Nanobody changes at the surface of an HMA domain

The starting design was a 124-residue nanobody, modelled with all three CDR loops against an HMA domain-containing protein from Eubacteriales.

Target sequence: MEKVTLTIDGMMCGMCESHICDAIRKNFEVKKVTASHKKKEAVVLTDLPLPKAQMKKVLGALGYTLVDMRSEPYAPKTGLKRLFGK

Starting nanobody: QVQLQESGGGLVQAGGSLRLSCAASGRTEDINYMGWFRQAPGKEREFVAAIYLFGGTTYDADSVKGRFAISRDNAKNTVYLQMNSLKPEDTAVYYCAAQERVIRLRSADNADYWGQGTQVTVSS

Backbone model:
Amino acid sequence: MEKVTLTIDGMMCGMCESHICDAIRKNFEVKKVTASHKKKEAVVLTDLPLPKAQMKKVLGALGYTLVDMRSEPYAPKTGLKRLFGK
Amino acid sequence: QVQLQESGGGLVQAGGSLRLSCAASGRTEDINYMGWFRQAPGKEREFVAAIYLFGGTTYDADSVKGRFAISRDNAKNTVYLQMNSLKPEDTAVYYCAAQERVIRLRSADNADYWGQGTQVTVSS
């Protein structure tokens, strides 16, 4: 399982967080997605490698800019709650 | 804006082999899955096999597992279905499908693009 962190420009409030998460769930097979407008980030847990080009396209269609996309191995013992420590 | 062209169908005796090809053209960078479905007379179109173009992972229906294999040309834009140990029950029109979303291609409803189909007939 991979933890994919997206740096996203244009996310201004909590409504943007919901729109981004919904668009990602609609277009990508993911285990979990969360977003924070304060951090300008979305975090995705997935078992598939995600193509950056498709992510740019999906976010761009909503008016957001994908600034960076980075992936790291994730240890899924307790799942998504450990990911955010909250 | 993606066109799919199948080839390689035909008549073959039971136990024989065929290799289907599907060439994609147009905005092929927009697709992330390609695969094969089939439709026998009086039946619904059913999933056969697919490949995730970004990662290369393949998967197939239980009814063809061990007999059919999907693969991709490294030059891209073409996928193949190698069909071995063919049975009369494999007789159908085989359709190439492509999907933009990064969700497993298993349902015909999720495919965005279709080829015209190629007939495969397996005689006993």
């Amino acid at each position: 399982m991979e933890k994919v962190t997206l740096t996203i420009d244009g996310m201004m409030c909590g409504m943007c967080e919901s729109h981004i998460c919904d668009a990602i769930r609609k277009n990508f097979e993911v285990k979990k997605v969360t977003a924070s407008h304060k951090k300008k980030e979305a975090v995705v847990l997935t078992d598939l490698p995600l193509p950056k080009a498709q992510m740019k396209k999906v976010l761009g269609a909503l008016g957001y800019t994908l600034v960076d996309m980075r992936s790291e191995p994730y240890a899924p013992k307790t799942g998504l709650k450990r990911l955010f420590g909250k | 804006q993606v066109q799919l062209q199948e080839s390689g169908g035909g008549l073959v005796q039971a136990g024989g082999s065929l290799r289907l090809s599907c060439a994609a053209s147009g905005r092929t960078e927009d697709i992330n899955y390609m695969g094969w479905f089939r439709q026998a007379p009086g039946k619904e179109r059913e999933f056969v096999a697919a490949i995730y173009l970004f990662g290369g992972t393949t998967y197939d229906a239980d009814s063809v597992k061990g007999r059919f294999a999907i693969s991709r040309d490294n030059a891209k834009n073409t996928v193949y279905l190698q069909m071995n140990s063919l049975k009369p029950e494999d007789t159908a029109v085989y359709y190439c499908a492509a999907q933009e979303r990064v969700i497993r291609l298993r349902s015909a409803d999720n495919a965005d693009y279709w080829g015209q189909g190629t007939q495969v007939t397996v005689s006993s």

Numbering runs sequentially along each chain, with no antibody scheme. CDR3 lay along target residues N27 to E29, CDR2 covered the target's L48 to P51 loop, and CDR1 reached the helix carrying Q54 and K57. That lysine formed salt bridges with binder D30 and E100. The structures and binding effects here are all computed and would need testing at the bench. Each design was compared with the baseline, the best one up to that point.

1. The changes were N to H at position 32 (CDR1) and V to Y at 102 (CDR3). The asparagine had hydrogen-bonded to target Q54. The valine had packed against target F28, P51 and Q54, its backbone bonding to those of N27 and E29. Given both changes, the binder was predicted to bind far worse. No reliable pose emerged. Tyrosine may have overfilled the valine's niche, though either change could have been responsible.

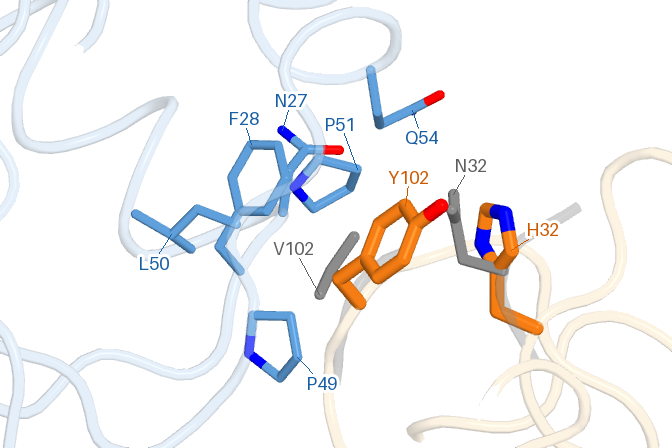
V to Y at 102 and N to H at 32 near target F28, P51 and Q54, with old side chains gray, new ones orange and target residues blue. Throughout, dashed lines are the polar contacts of just the one model drawn; the description keeps to bonds found in a majority of the models.

2. In CDR3, R to S at position 101 came with I to R at 103. The arginine had rested on target N27, and the isoleucine on N27, F28 and E29. The predicted hold loosened sharply, and the binder could not be placed with confidence. Lost packing at either position was a plausible cause.

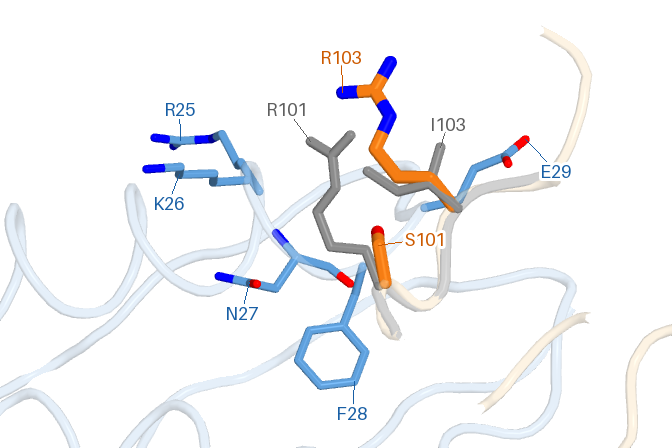
R to S at 101 and I to R at 103, laid onto the baseline pose beside target K26 to E29.

3. Y to S at position 52 replaced a CDR2 ring that had packed on target L48 and P49 and hydrogen-bonded to the P49 backbone. This rendered the binder much less potent in the model, with no dependable pose. Serine kept a hydroxyl, but probably lacked the reach for that bond and the surface to cover the loop.

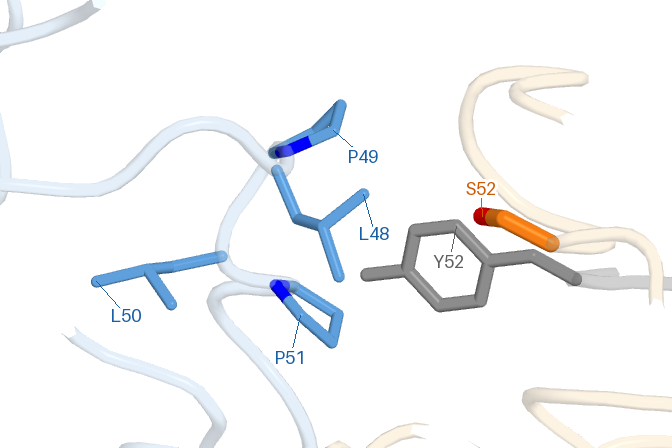
Y to S at 52 beside target L48 to P51.

4. R to S at position 101 was made alone, shortening the side chain that had lain against target N27. The binder was expected to bind far worse, and its placement was uncertain. This change could therefore account for design 2 by itself. Arginine's long stem may have supplied useful packing, though one contact hardly explained so large a loss.

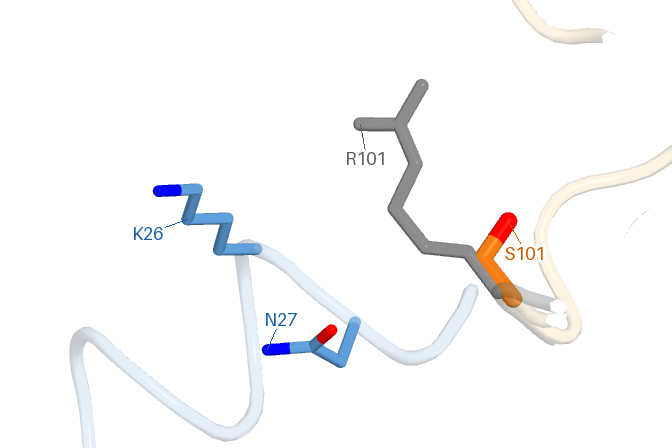
R to S at 101, laid onto the baseline pose near target K26 and N27.

5. CDR2 received F to Y at position 54 and G to T at 55. The phenylalanine had covered target P49, L50 and P51, while the glycine only grazed P49. The predicted hold tightened, and both changes entered the baseline. Tyrosine kept the ring's contacts, threonine packed on P49, and binder V102 also reached target L48. Fuller coverage of this nonpolar loop probably helped, but neither change could be credited separately.

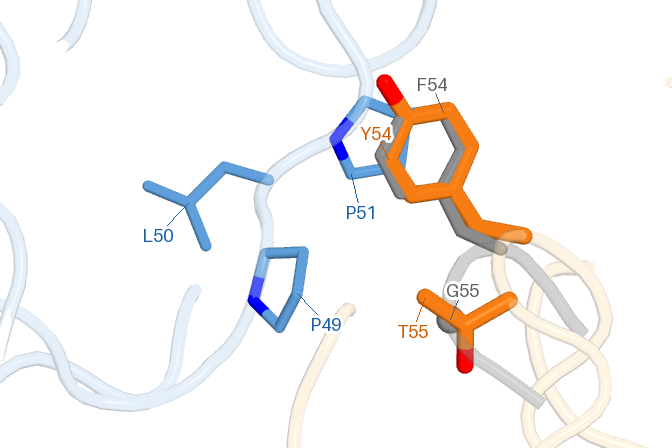
F to Y at 54 and G to T at 55 beside target P49, L50 and P51.

6. Y to N at position 33 (CDR1) was paired with V to I at 102. The tyrosine had just brushed target L48, and the valine had nestled among F28, L48, P51 and Q54. The pair left the binder far less potent by prediction, without a trustworthy pose. Isoleucine's extra carbon may have crowded the site, or the loss of the ring may have unsettled CDR1.

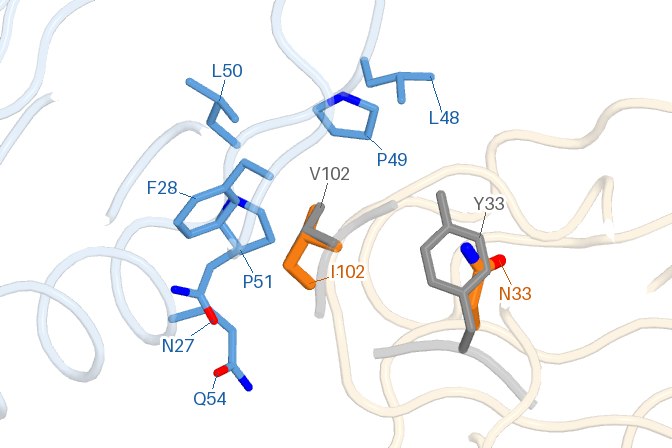
Y to N at 33 and V to I at 102 near target F28, L48, P51 and Q54.

7. V to G at position 102 came with R to Q at 104, removing the nestled valine side chain and an arginine that had packed on target E29 and made a backbone hydrogen bond with it. Binding was predicted to be much worse, and no clear pose formed. Glycine presumably left a gap and a floppier CDR3, while glutamine removed a positive charge beside an acid. Their shares were unresolved.

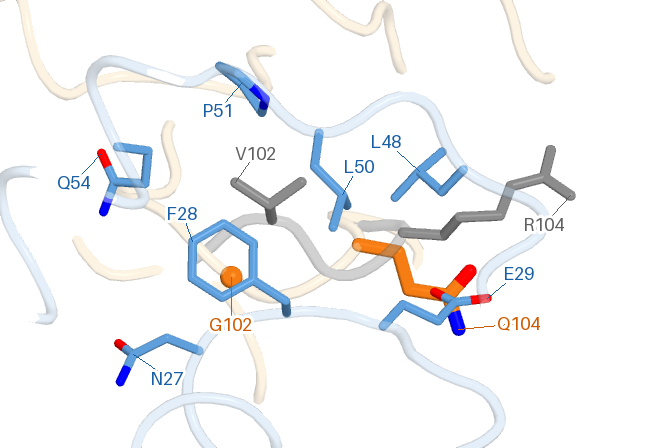
V to G at 102 and R to Q at 104, laid onto the baseline pose near target F28, E29, L48 and P51.

8. N to Q at position 32 lengthened the partner of target Q54, and Y to I at 52 replaced the ring on target L48 and P49. The computed hold loosened greatly, leaving the pose in doubt. Isoleucine could not offer tyrosine's hydrogen bond, and glutamine may have overshot its partner. Either could have mattered.

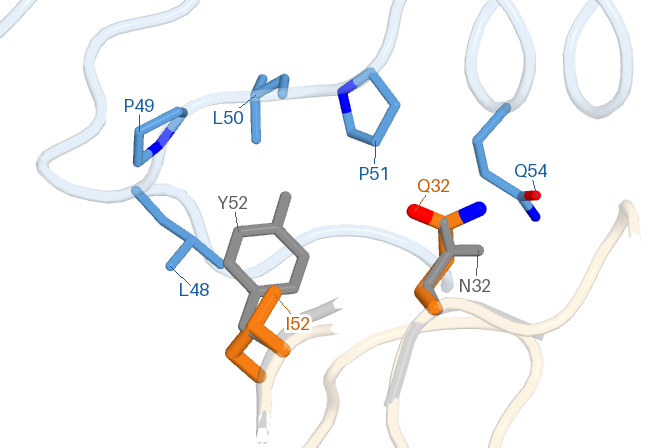
N to Q at 32 and Y to I at 52, laid onto the baseline pose near target L48, P49 and Q54.

9. D to W at position 30 (CDR1) replaced the acid paired with target K57, and Y to S at 54 replaced the ring over target P49 to P51. The modelled binder became much less potent and found no convincing pose. Giving up a charge pair and a broad packing surface together likely explained it.

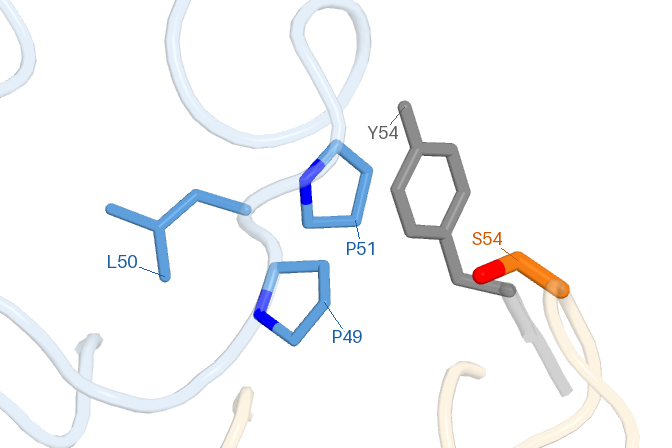
Y to S at 54, laid onto the baseline pose beside target P49, L50 and P51.

10. N to L at position 32 put a similarly sized hydrocarbon in place of the amide bonded to target Q54. The binder was predicted to bind far worse. Leucine packed on Q54 but could not hydrogen-bond to it, suggesting that polarity mattered here. Elsewhere, binder R104 gained a salt bridge with target E29, and binder E100 lost its bridge with K57.

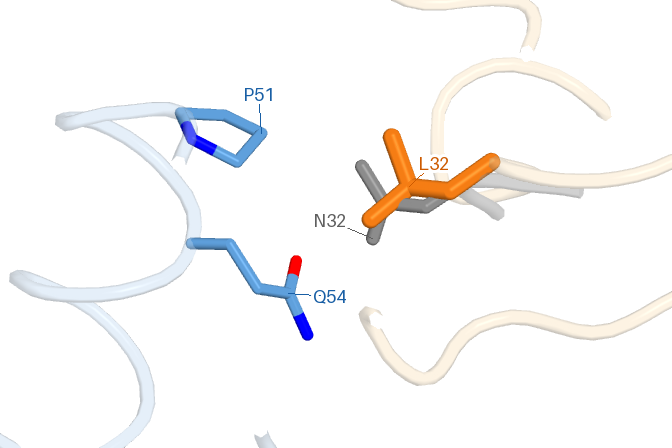
N to L at 32 near target P51 and Q54.

11. V to N at position 102 was made alone, at the spot enclosed by target F28, L48, P51 and Q54. The predicted hold weakened steeply, with no settled pose. Burying an amide among mostly nonpolar neighbours was probably costly. Alongside the paired tyrosine, isoleucine and glycine changes, this suggested a site selective for both shape and chemistry.

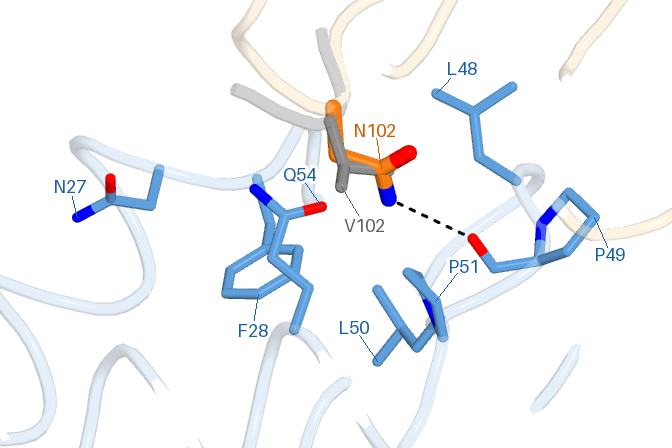
V to N at 102 among target F28, L48, P51 and Q54.

12. Y to D at position 52 put a short acid where the ring had met target L48 and P49. This made the binder far less potent in the calculation, and its position was unresolved. Like serine and isoleucine, aspartate lacked the ring and its reach, and it could not ordinarily donate a hydrogen bond to a backbone carbonyl.

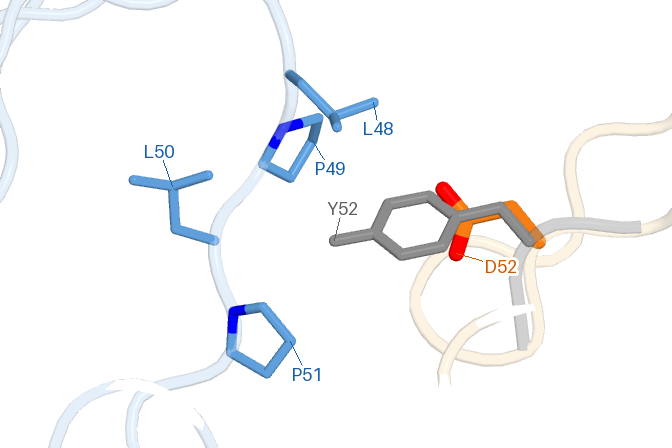
Y to D at 52, laid onto the baseline pose beside target L48 to P51.

13. Y to G at position 54 removed the whole side chain covering target P49, L50 and P51. Much poorer binding was predicted, and no firm pose appeared. Aromatic rings stack well on prolines, so uncovering these two probably cost a major anchor.

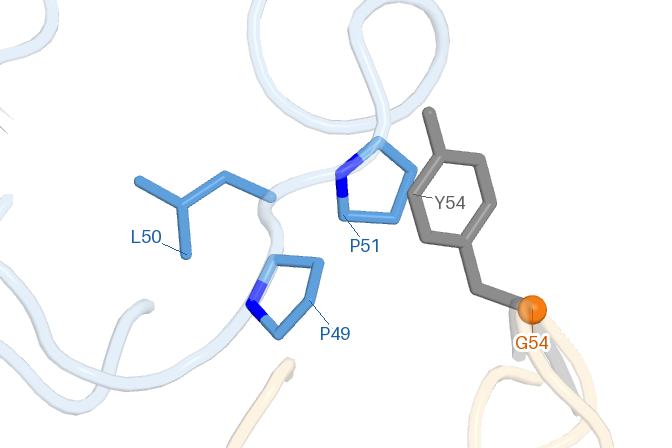
Y to G at 54, laid onto the baseline pose beside target P49, L50 and P51.

14. Y to F at position 33 took the hydroxyl off the ring that had skimmed target L48. The predicted hold tightened, and the change was carried into the baseline. Phenylalanine packed on L48, while binder R104 also reached L48 and formed a salt bridge with target E29. A wholly nonpolar ring probably sat more comfortably against leucine. The bridge alone was unlikely to suffice, since design 10 also had it.

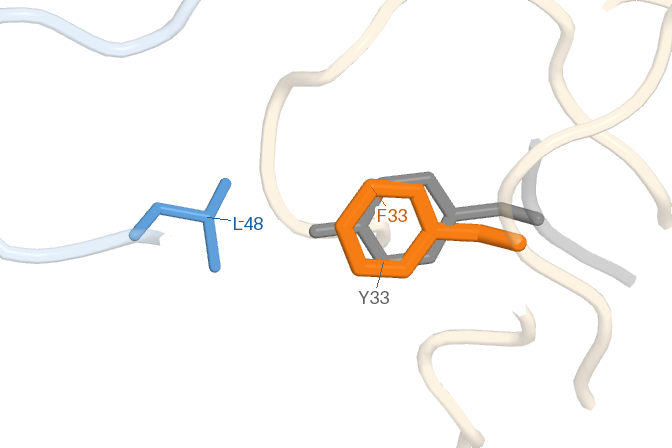
Y to F at 33 beside target L48.

15. N to L at position 32 was combined with Y to L at 54, replacing the hydrogen-bond partner of target Q54 and the ring over P49 to P51. The binder came out far less potent by prediction. Binder L32 made no persistent contact, and L54 touched only target P51. Leucine seemed too small to span the loop, although the change at 32 had already been costly alone.

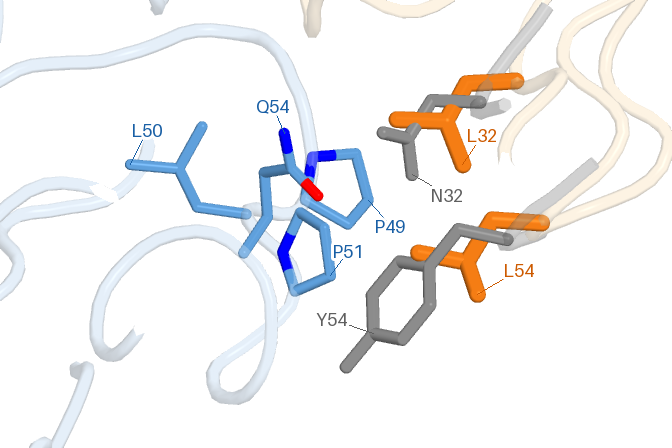
N to L at 32 and Y to L at 54 near target P49 to P51 and Q54.

16. Y to Q at position 54 exchanged the ring on target P49, L50 and P51 for a flexible amide. The binder was expected to bind much worse, and no credible pose was found. As with glycine, serine and leucine, the missing aromatic face was the likely problem.

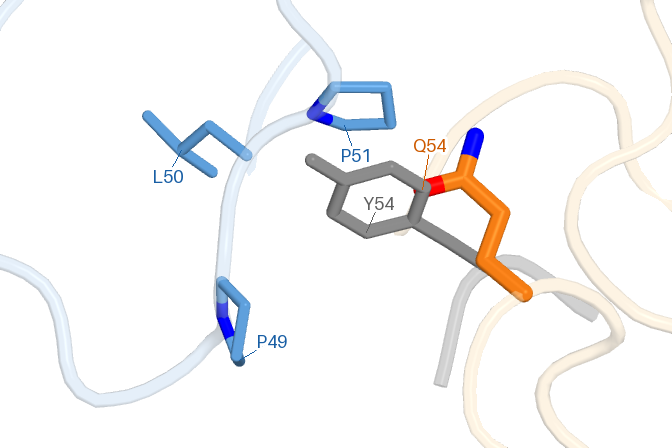
Y to Q at 54, laid onto the baseline pose beside target P49, L50 and P51.

The best overall was design 14, carrying Y to F at 33, F to Y at 54 and G to T at 55. It was predicted to bind far better than the start, with a confidently modelled interface, although the bridge from binder E100 to target K57 was absent.

Final nanobody: QVQLQESGGGLVQAGGSLRLSCAASGRTEDINFMGWFRQAPGKEREFVAAIYLYTGTTYDADSVKGRFAISRDNAKNTVYLQMNSLKPEDTAVYYCAAQERVIRLRSADNADYWGQGTQVTVSS

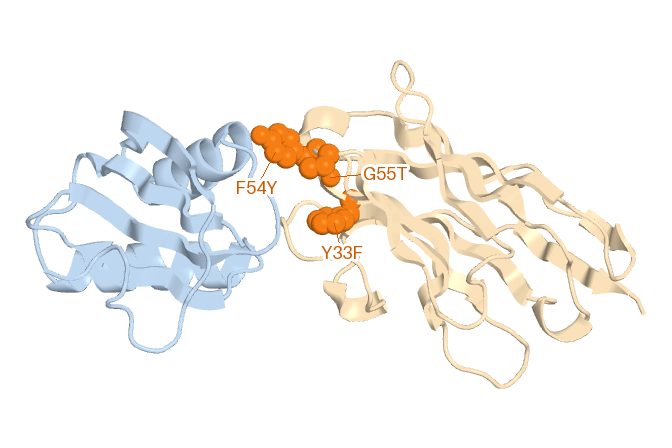
The final complex, with the target pale blue, the binder pale orange and side chains differing from the start as orange spheres.

For this target, the predictions favored close coverage of its L48 to P51 loop. On the binder, that meant phenylalanine at 33, a hydrogen-bonding tyrosine at 52 and an aromatic ring at 54, best as tyrosine with threonine at 55. In CDR3 they favored the long arginine at 101 and the compact, nonpolar valine at 102, with its backbone bonded to target N27 and E29. Asparagine at 32 suited target Q54. Binder D30, I103 and R104 supplied charge pairs and packing, but were never changed alone, so the case for them was weaker. The changes to avoid were removing the rings at 52 or 54, shortening 101, making 32 hydrophobic, and making 102 polar or, less certainly, altering its size.